Fitting a two-helix minibinder to an Acinetobacter DUF4116 protein

A binder that covers a greasy patch must also deal with the charges around it, since shielding a charged group from water without offering it a partner is costly. This site on a DUF4116 domain-containing protein from Acinetobacter faecalis posed that problem. The target's I9, L23, F24 and F27 formed a mostly helical, nonpolar surface, accompanied by the acids D13 and D21 and the bases K26, R45, K48 and K70. Every structure and binding effect described here was computed, not measured.

The target sequence: MNSSVYERISYADSLYNIKKDGLFLKFISNQDEEICFEAIKNNPRALKYAQYQNEEMCLLAVSNCGDLLKYVHERTELICLKALKNEGLAIRYIEAPTLEMCMAAVQQNGFALKYIRQQTEQLCKLAVKNNPYAIRYVQDKTEEICLIAVKNDGKTEPYRVCRRVNILRDYPDGLCCTKI

The 75-residue starting binder: SESTEGLSPPERERAEARGHNRVRIPIGQEYLQQAAEMEQAGEPASADEQRDLRHWRKSLAEAQQHNRETEAIDQ

The two are predicted to dock like this:
């Protein structure tokens, strides 16, 4: 850390350099809310270096890039939902997501199911309907969920996944499309 | 800080920008030097760190170019 240089940075120099390049926030030790907000307005990734965060700053950052949720100090429900609508995989940064958060995540990206520990049948169906390949992340592969995943083609990855876990193993003829 | 008294508005803006860049340039140079020393010591940069390094190389070059160009104009 270059503490001797930053100790001579005036507020005016800090503000000017932040407005030119928000990532300059990395080098400012005596931040205030104005400096943090200006940095994040210039570059949402400056959230990584912000000592002060408020709801407006966080919403601005995660609406631009949901993955920035990892740098949010207090992940409120509103901030989490905004982030998940931009990037469903950001749910991996939420320790105890609500059902609404999980649903928003899988609606944005069915593969978000990978990061959801307590899977409900509703979530699994939604995830697989969003992307049939999400079946590989379903913990409890029921016949109904597998059928949603493989509706029209016995050759796809979802069918092979369901077949490997023996859910629909011996459907020899007739409605073979129900085999997984 | 440098005096800008008696300068036209465009000359003042350029002079103030040069002053701010003179603060930013040595900080960026030291950061890039520290990153180079860590790479030489066998501590490879993560993907996030490499993005930051590319950013700062570009930002530093732009600040230096700005000061060279505007000094030539205002002489």
């Amino acid at each position: 850390m270059n503490s001797s240089v930053y100790e001579r940075i005036s507020y005016a120099d800090s503000l000017y350099n932040i407005k030119k390049d928000g990532l300059f926030l990395k080098f400012i030790s005596n931040q205030d809310e104005e400096i943090c907000f200006e940095a994040i307005k210039n570059n949402p990734r400056a959230l990584k270096y912000a000592q002060y965060q408020n709801e407006e700053m966080c919403l601005l950052a995660v609406s631009n890039c949901g993955d920035l949720l990892k740098y949010v100090h207090e992940r409120t429900e509103l901030i989490c939902l905004k982030a998940l609508k931009n990037e469903g995989l950001a749910i991996r940064y939420i320790e105890a997501p609500t059902l609404e958060m999980c649903m928003a995540a899988v609606q944005q990206n069915g593969f978000a199911l990978k990061y959801i520990r307590q899977q409900t049948e509703q979530l699994c169906k939604l995830a697989v309907k969003n992307n049939p390949y999400a079946i590989r992340y379903v913990q409890d592969k029921t016949e109904e969920i597998c059928l949603i995943a493989v509706k029209n083609d016995g050759k796809t990855e979802p069918y092979r996944v369901c077949r490997r876990v023996n859910i629909l193993r011996d459907y020899p003829d007739g409605l073979c499309c129900t085999k997984i | 800080s440098e005096s800008t008294e008696g300068l036209s508005p465009p000359e003042r803006e350029r002079a103030e920008a040069r002053g701010h860049n003179r603060v930013r340039i040595p900080i960026g140079q030291e950061y890039l030097q520290q990153a180079a020393e860590m790479e030489q010591a066998g501590e490879p940069a993560s993907a996030d760190e490499q993005r930051d390094l590319r950013h700062w190389r570009k930002s530093l070059a732009e600040a230096q170019q700005h000061n060279r160009e505007t000094e030539a104009i205002d002489q």

The binder's first helix laid H20, V23, R24, I27 and Y31 across the target, from D13 and N17 to F27. Its second helix set W56 against the target's L23, F24 and F27, with the polar R51, D52, H55 and S59 alongside. Each mutant was built on, and compared with, the best design so far, called the baseline.

The first mutant, Q34E+W56F, was predicted to bind more loosely than the baseline. The binder's Q34, on the first helix, had only grazed the target's M1, while W56 had covered the nonpolar patch. The mutant could not be placed reliably on the target, so the added charge and the smaller ring could not be judged separately.

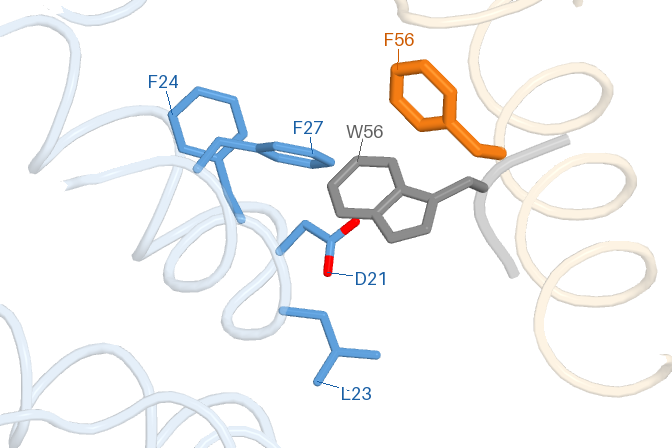
W56F from Q34E+W56F, overlaid on the earlier pose, with the old side chain gray, the new one orange and the target's D21, L23, F24 and F27 blue. Dashes in these pictures mark polar contacts in a single prediction; only those that persist from model to model count as bonds in the text.

D52R brought a predicted loss of affinity. The binder's aspartate had formed a salt bridge with the target's K48 and a hydrogen bond with its Y49. No trustworthy pose emerged, but removing a carboxylate from beside a lysine, and putting a positive charge there, was a plausible cause.

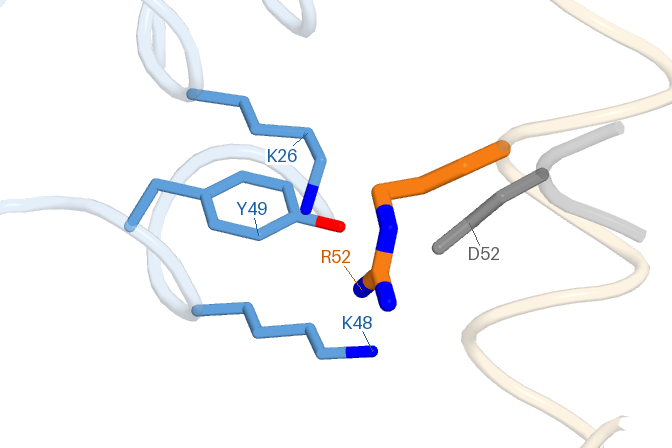
D52R overlaid on the earlier pose, with the target's K26, K48 and Y49.

With D52W, there was reason to expect weaker binding. Tryptophan offered a broad, neutral ring where aspartate had offered a compact charge to the target's K48 and Y49. Its placement was uncertain, though the result suggested that nonpolar surface was no replacement for the acid.

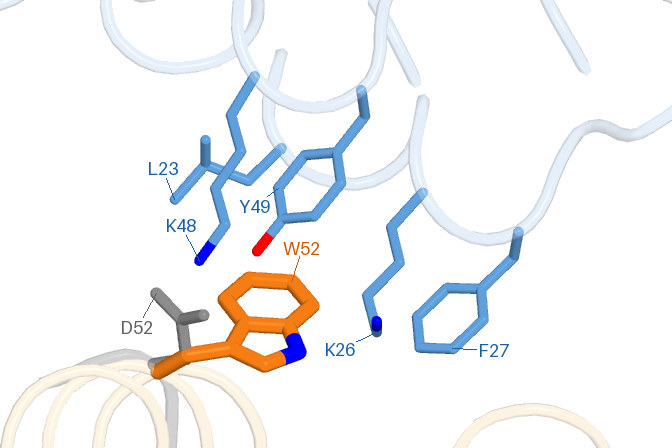
D52W with the target's L23, K26, F27, K48 and Y49.

I27W+D48F underperformed the baseline in the prediction. The binder's I27 had nestled against the target's I9, F24 and F27, and its D48, on the second helix, had lightly brushed the target's K48 and Y71. Crowding at the first position or loss of charge at the second might have been responsible, but no dependable structure was available to tell.

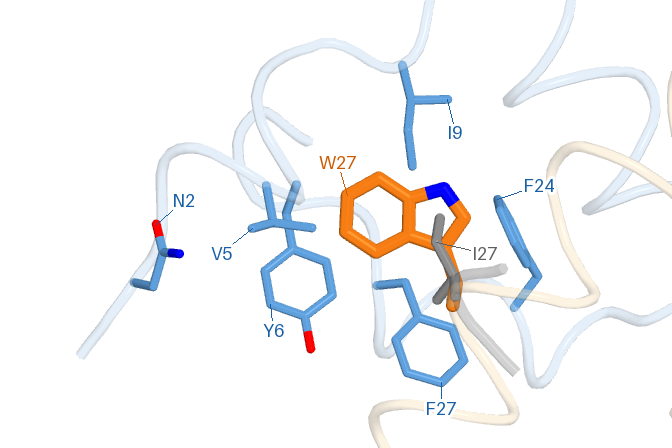
I27W from I27W+D48F, with the target's N2, Y6, I9, F24 and F27.

Computationally, Q34T compared unfavorably with the baseline. The binder's glutamine had made only glancing contact with the target's M1, and the mutant's pose was unresolved, so contacts explained little. Threonine branches close to the backbone and suits helices less well, which may have mattered.

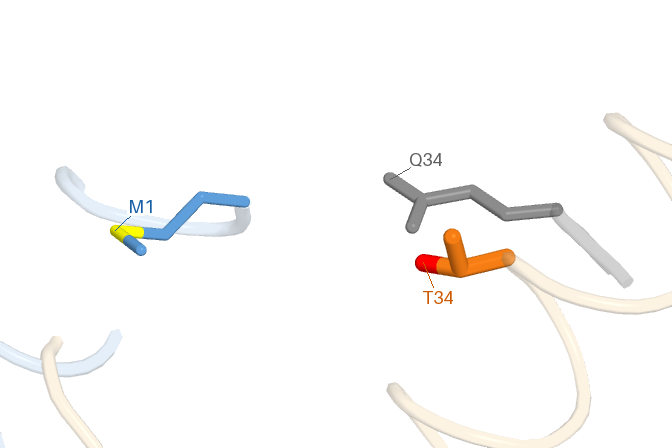
Q34T overlaid on the earlier pose, with the target's M1.

Y31Q+W56F was predicted to bind more loosely. The binder's Y31 had rested on the target's K26 and F27, next to the surface covered by W56. Together the substitutions took away much of the aromatic area around the target's F27, but without a credible pose neither could be singled out.

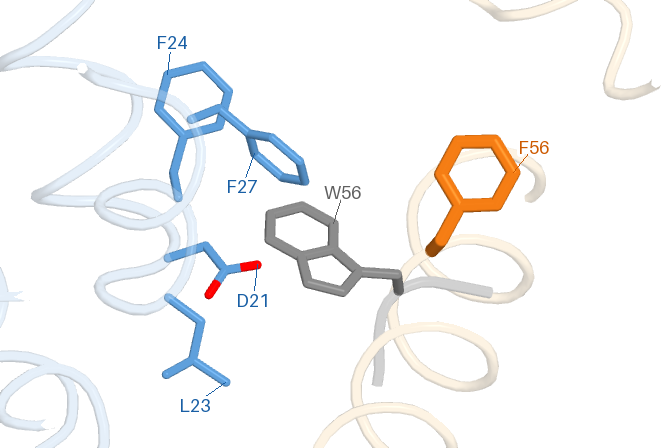
W56F from Y31Q+W56F, overlaid on the earlier pose, with the target's D21, L23, F24 and F27.

For H55L, predicted affinity was about unchanged. The binder's histidine had hydrogen-bonded to the target's D21 and leaned on both D21 and L23, whereas leucine kept only the L23 contact. Elsewhere, the binder's H20 reached the target's A12 and its D52 reached L23, while its I27 left the target's I9 and its W56 left L23. These trades apparently balanced, and the starting design remained the baseline.

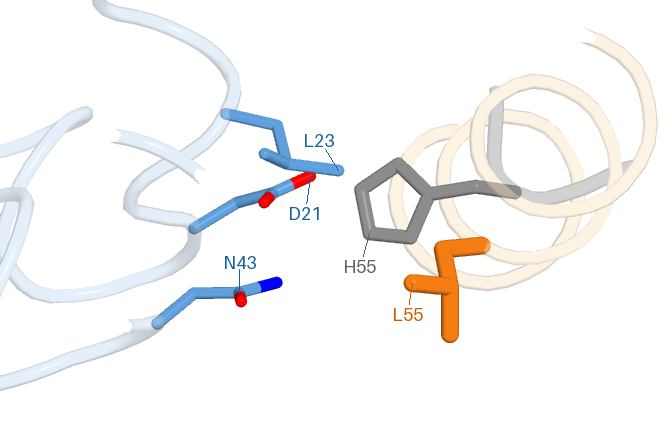
H55L with the target's D21, L23 and N43.

H55Q gave reason to expect stronger binding. Glutamine stayed against the target's D21, although this model showed neither the histidine's hydrogen bond nor its L23 contact. The shifts at the binder's H20, D52 and I27 recurred, but this time W56 stayed on the target's L23, and the binder's R24 gained contact with the target's K20. A flexible, polar amide may have suited the neighboring acid while letting the other side chains settle. H55Q entered the baseline.

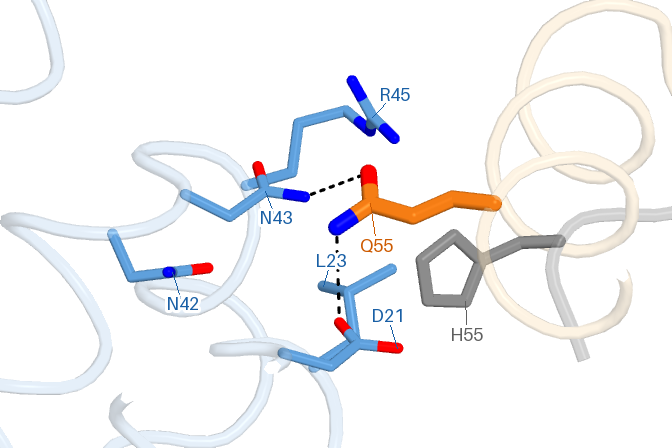
H55Q with the target's D21, L23, N43 and R45.

W56F, now made alone on the H55Q baseline, fell far short of it in the prediction. Phenylalanine is smaller than the tryptophan that had spanned the target's L23, F24 and F27. Reduced coverage might have mattered in this background, but the mutant had no reliable pose in which to check.

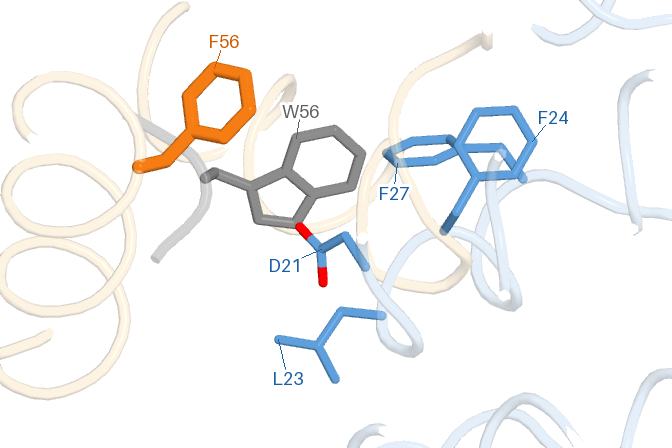
W56F overlaid on the earlier pose, with the target's D21, L23, F24 and F27.

R51Y was computed to bind less favorably than the baseline. The binder's R51 had lain against the target's R45, an apparently awkward pairing of like charges. Tyrosine removed the repulsion and kept the contact, yet the binder's R24 slipped off the target's K20 and its W56 off L23. Arginines can stack despite their charge, and this pair may have helped position the helix.

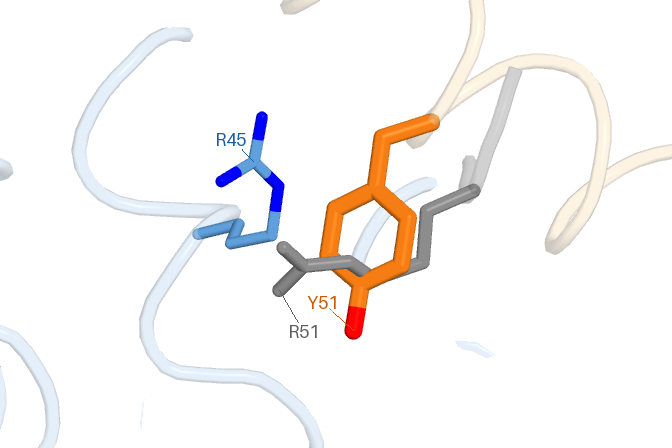
R51Y with the target's R45.

E30Q+M38R was predicted to bind more tightly than the baseline. On the binder's first helix, E30 had by then been hydrogen-bonded to the target's Y6, which Q30 only skimmed. Position 38 had no lasting target contact as either residue, and the binder's R24 lost touch with the target's K20. The contacts did not explain the gain. Both substitutions made the binder less negative, but neither was tested alone, and they were carried forward together.

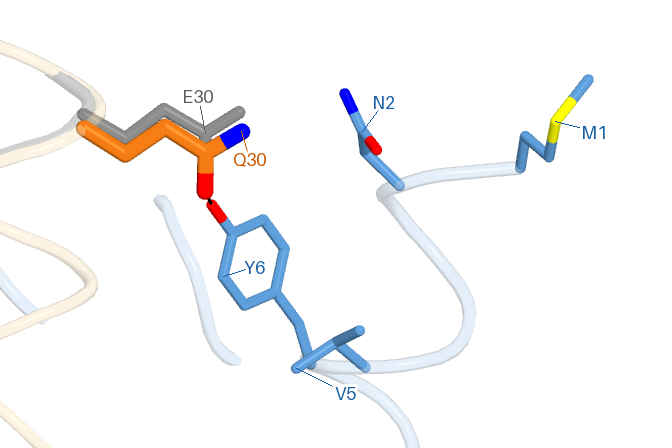
E30Q from E30Q+M38R, with the target's M1, N2, V5 and Y6.

D52N caused a large predicted drop in affinity. In this baseline, the binder's D52 touched the target's L23, formed salt bridges with R45 and K48, and hydrogen-bonded to Y49. Asparagine kept only the L23 contact. The binder's D48 also exchanged its salt bridge to the target's K48 for one to K70. Because asparagine is nearly the same shape as aspartate, this pointed strongly to the charge as the important feature.

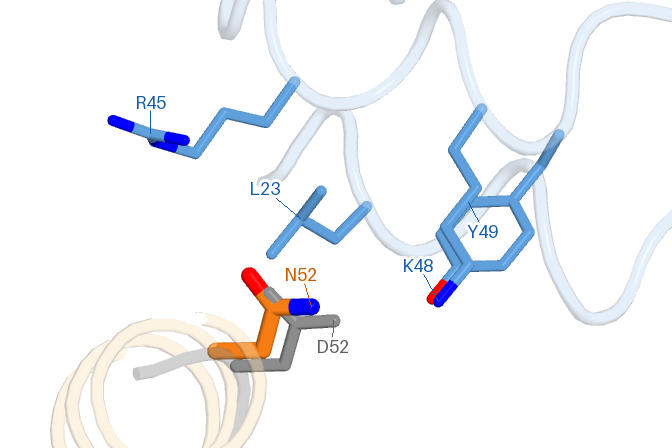
D52N with the target's L23, R45, K48 and Y49.

D52Q was expected to make binding much weaker. The longer amide likewise had no charge to offer the target's R45 and K48, and its position could not be established. Basic, aromatic and amide replacements had now all fared worse than aspartate, consistent with a need for an acid here.

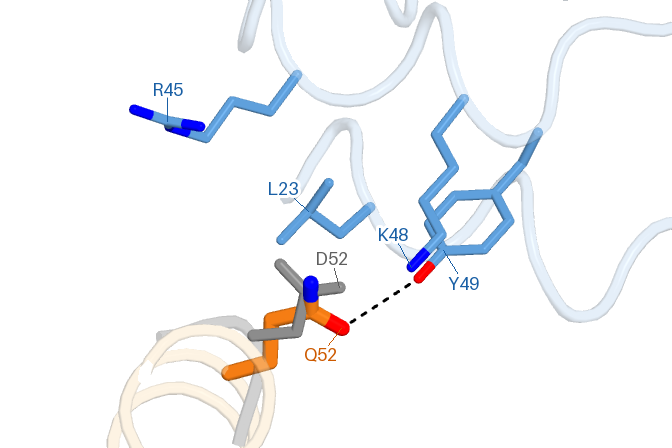
D52Q with the target's L23, R45, K48 and Y49.

R51V trailed the baseline by a wide predicted margin and yielded no convincing pose. Valine lacks the reach and flat end of the arginine that had lain on the target's R45, and it is less comfortable in a helix. As with tyrosine, removing the like charge apparently failed to repay what arginine supplied.

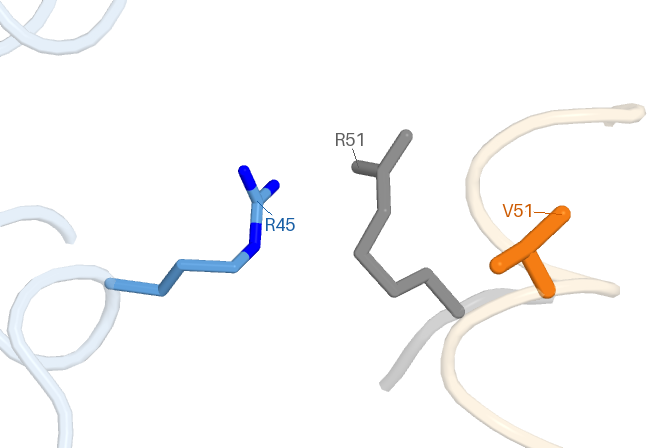
R51V overlaid on the earlier pose, with the target's R45.

W56F, made on the baseline containing H55Q+E30Q+M38R, was computed to bind more favorably. Where tryptophan had met the target's L23, F24 and F27, phenylalanine met L23, K26 and F27, and the binder's D48 gained a salt bridge to the target's K70. The same substitution had fared far worse before E30Q+M38R was present, so the smaller ring was not simply a better fit. Its effect seemed to depend on the background, for reasons the contacts did not reveal. W56F was kept.

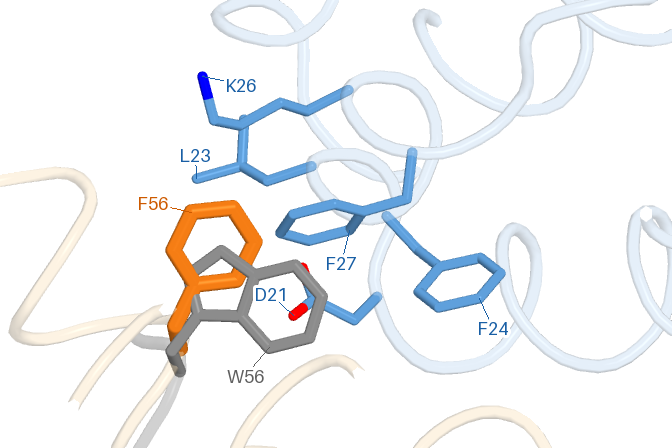
W56F with the target's D21, L23, F24, K26 and F27.

I73A was predicted to bind far more loosely. The binder's I73, near the end of the second helix, had made no persistent contact with the target, and the mutant could not be positioned with any certainty. An effect on the binder's own structure was possible, but the interface offered no explanation.

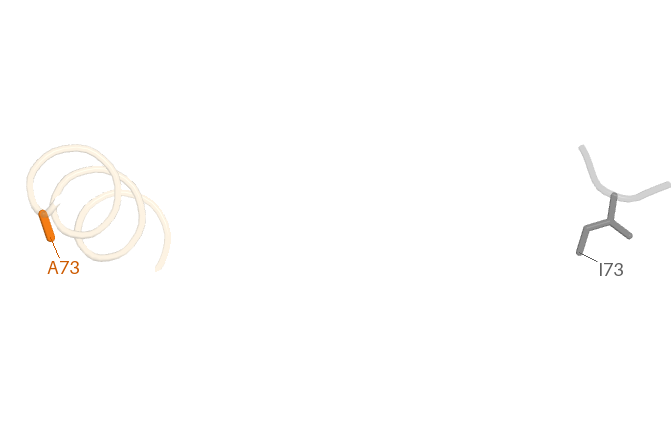
I73A overlaid on the earlier pose, with no target residue close enough to be drawn.

With D48T, predicted affinity fell. The binder's D48 had by now formed salt bridges with the target's R45, K48 and K70 and a hydrogen bond with Y71. Threonine merely brushed Y71, and the binder's D52 lost its own bridge to the target's R45. The aspartates appeared to work together against this basic cluster, a role a neutral hydroxyl could not fill.

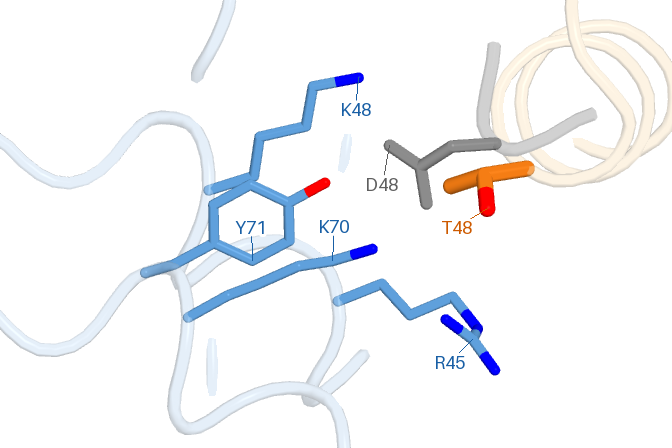
D48T with the target's R45, K48, K70 and Y71.

G28L was expected to strengthen binding. The glycine, on the binder's first helix, had made no stable target contact, while leucine reached the target's F27. The salt bridge from the binder's D48 to the target's K70 disappeared, but extra nonpolar contact, perhaps helped by leucine's greater preference for helices, seemed to outweigh that. G28L was kept.

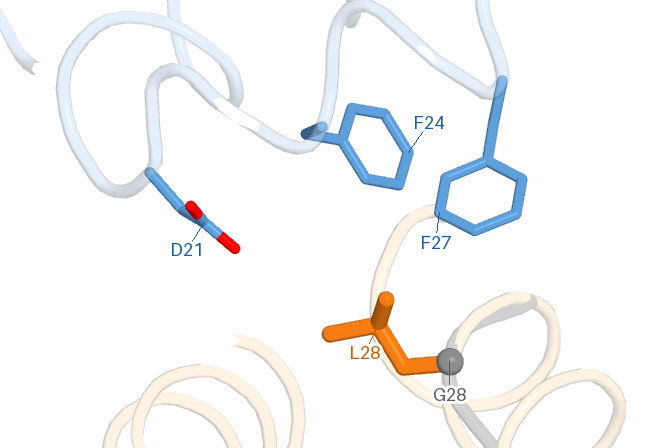
G28L with the target's D21, F24 and F27.

The best design overall carried G28L+E30Q+M38R+H55Q+W56F. It was predicted to bind far better than the starting design, and its interface was modelled with confidence.

The final sequence: SESTEGLSPPERERAEARGHNRVRIPILQQYLQQAAEREQAGEPASADEQRDLRQFRKSLAEAQQHNRETEAIDQ

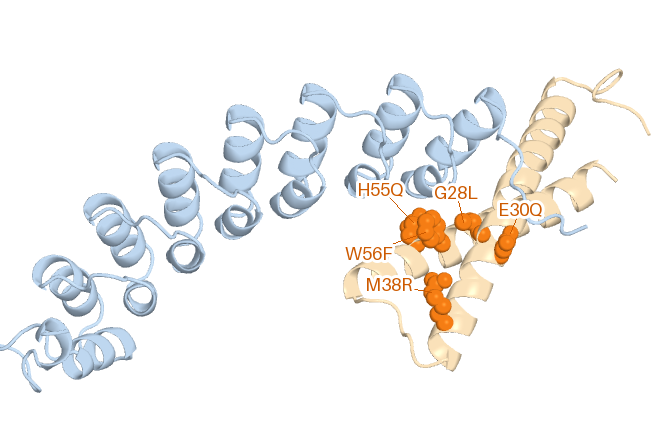
The whole final complex, with the target pale blue, the binder pale orange and the side chains that differ from the start as orange spheres.

Taken together, the predictions favored nonpolar cover for the target's L23, F24 and F27. The binder's I27, L28, Y31 and F56 all converged on F27, with the preference for phenylalanine over tryptophan at 56 appearing only after E30Q+M38R. Further along the first helix's face, the binder's H20 and R24 hydrogen-bonded to the target's D13 and N17, and its V23 lay on the target's I9 and D13, though these binder positions were never varied.

At the charged border, the predictions favored aspartates at binder positions 48 and 52, facing the target's R45, K48, Y49 and Y71. They also favored arginine at 51 despite its like-charged neighbor, and glutamine at 55, which in the final model joined the binder's S59 in hydrogen-bonding to the target's D21. The changes to avoid were removing either acid, replacing R51 merely to relieve repulsion, and trimming residues such as the binder's Q34 or I73 just because they seemed to contribute little contact.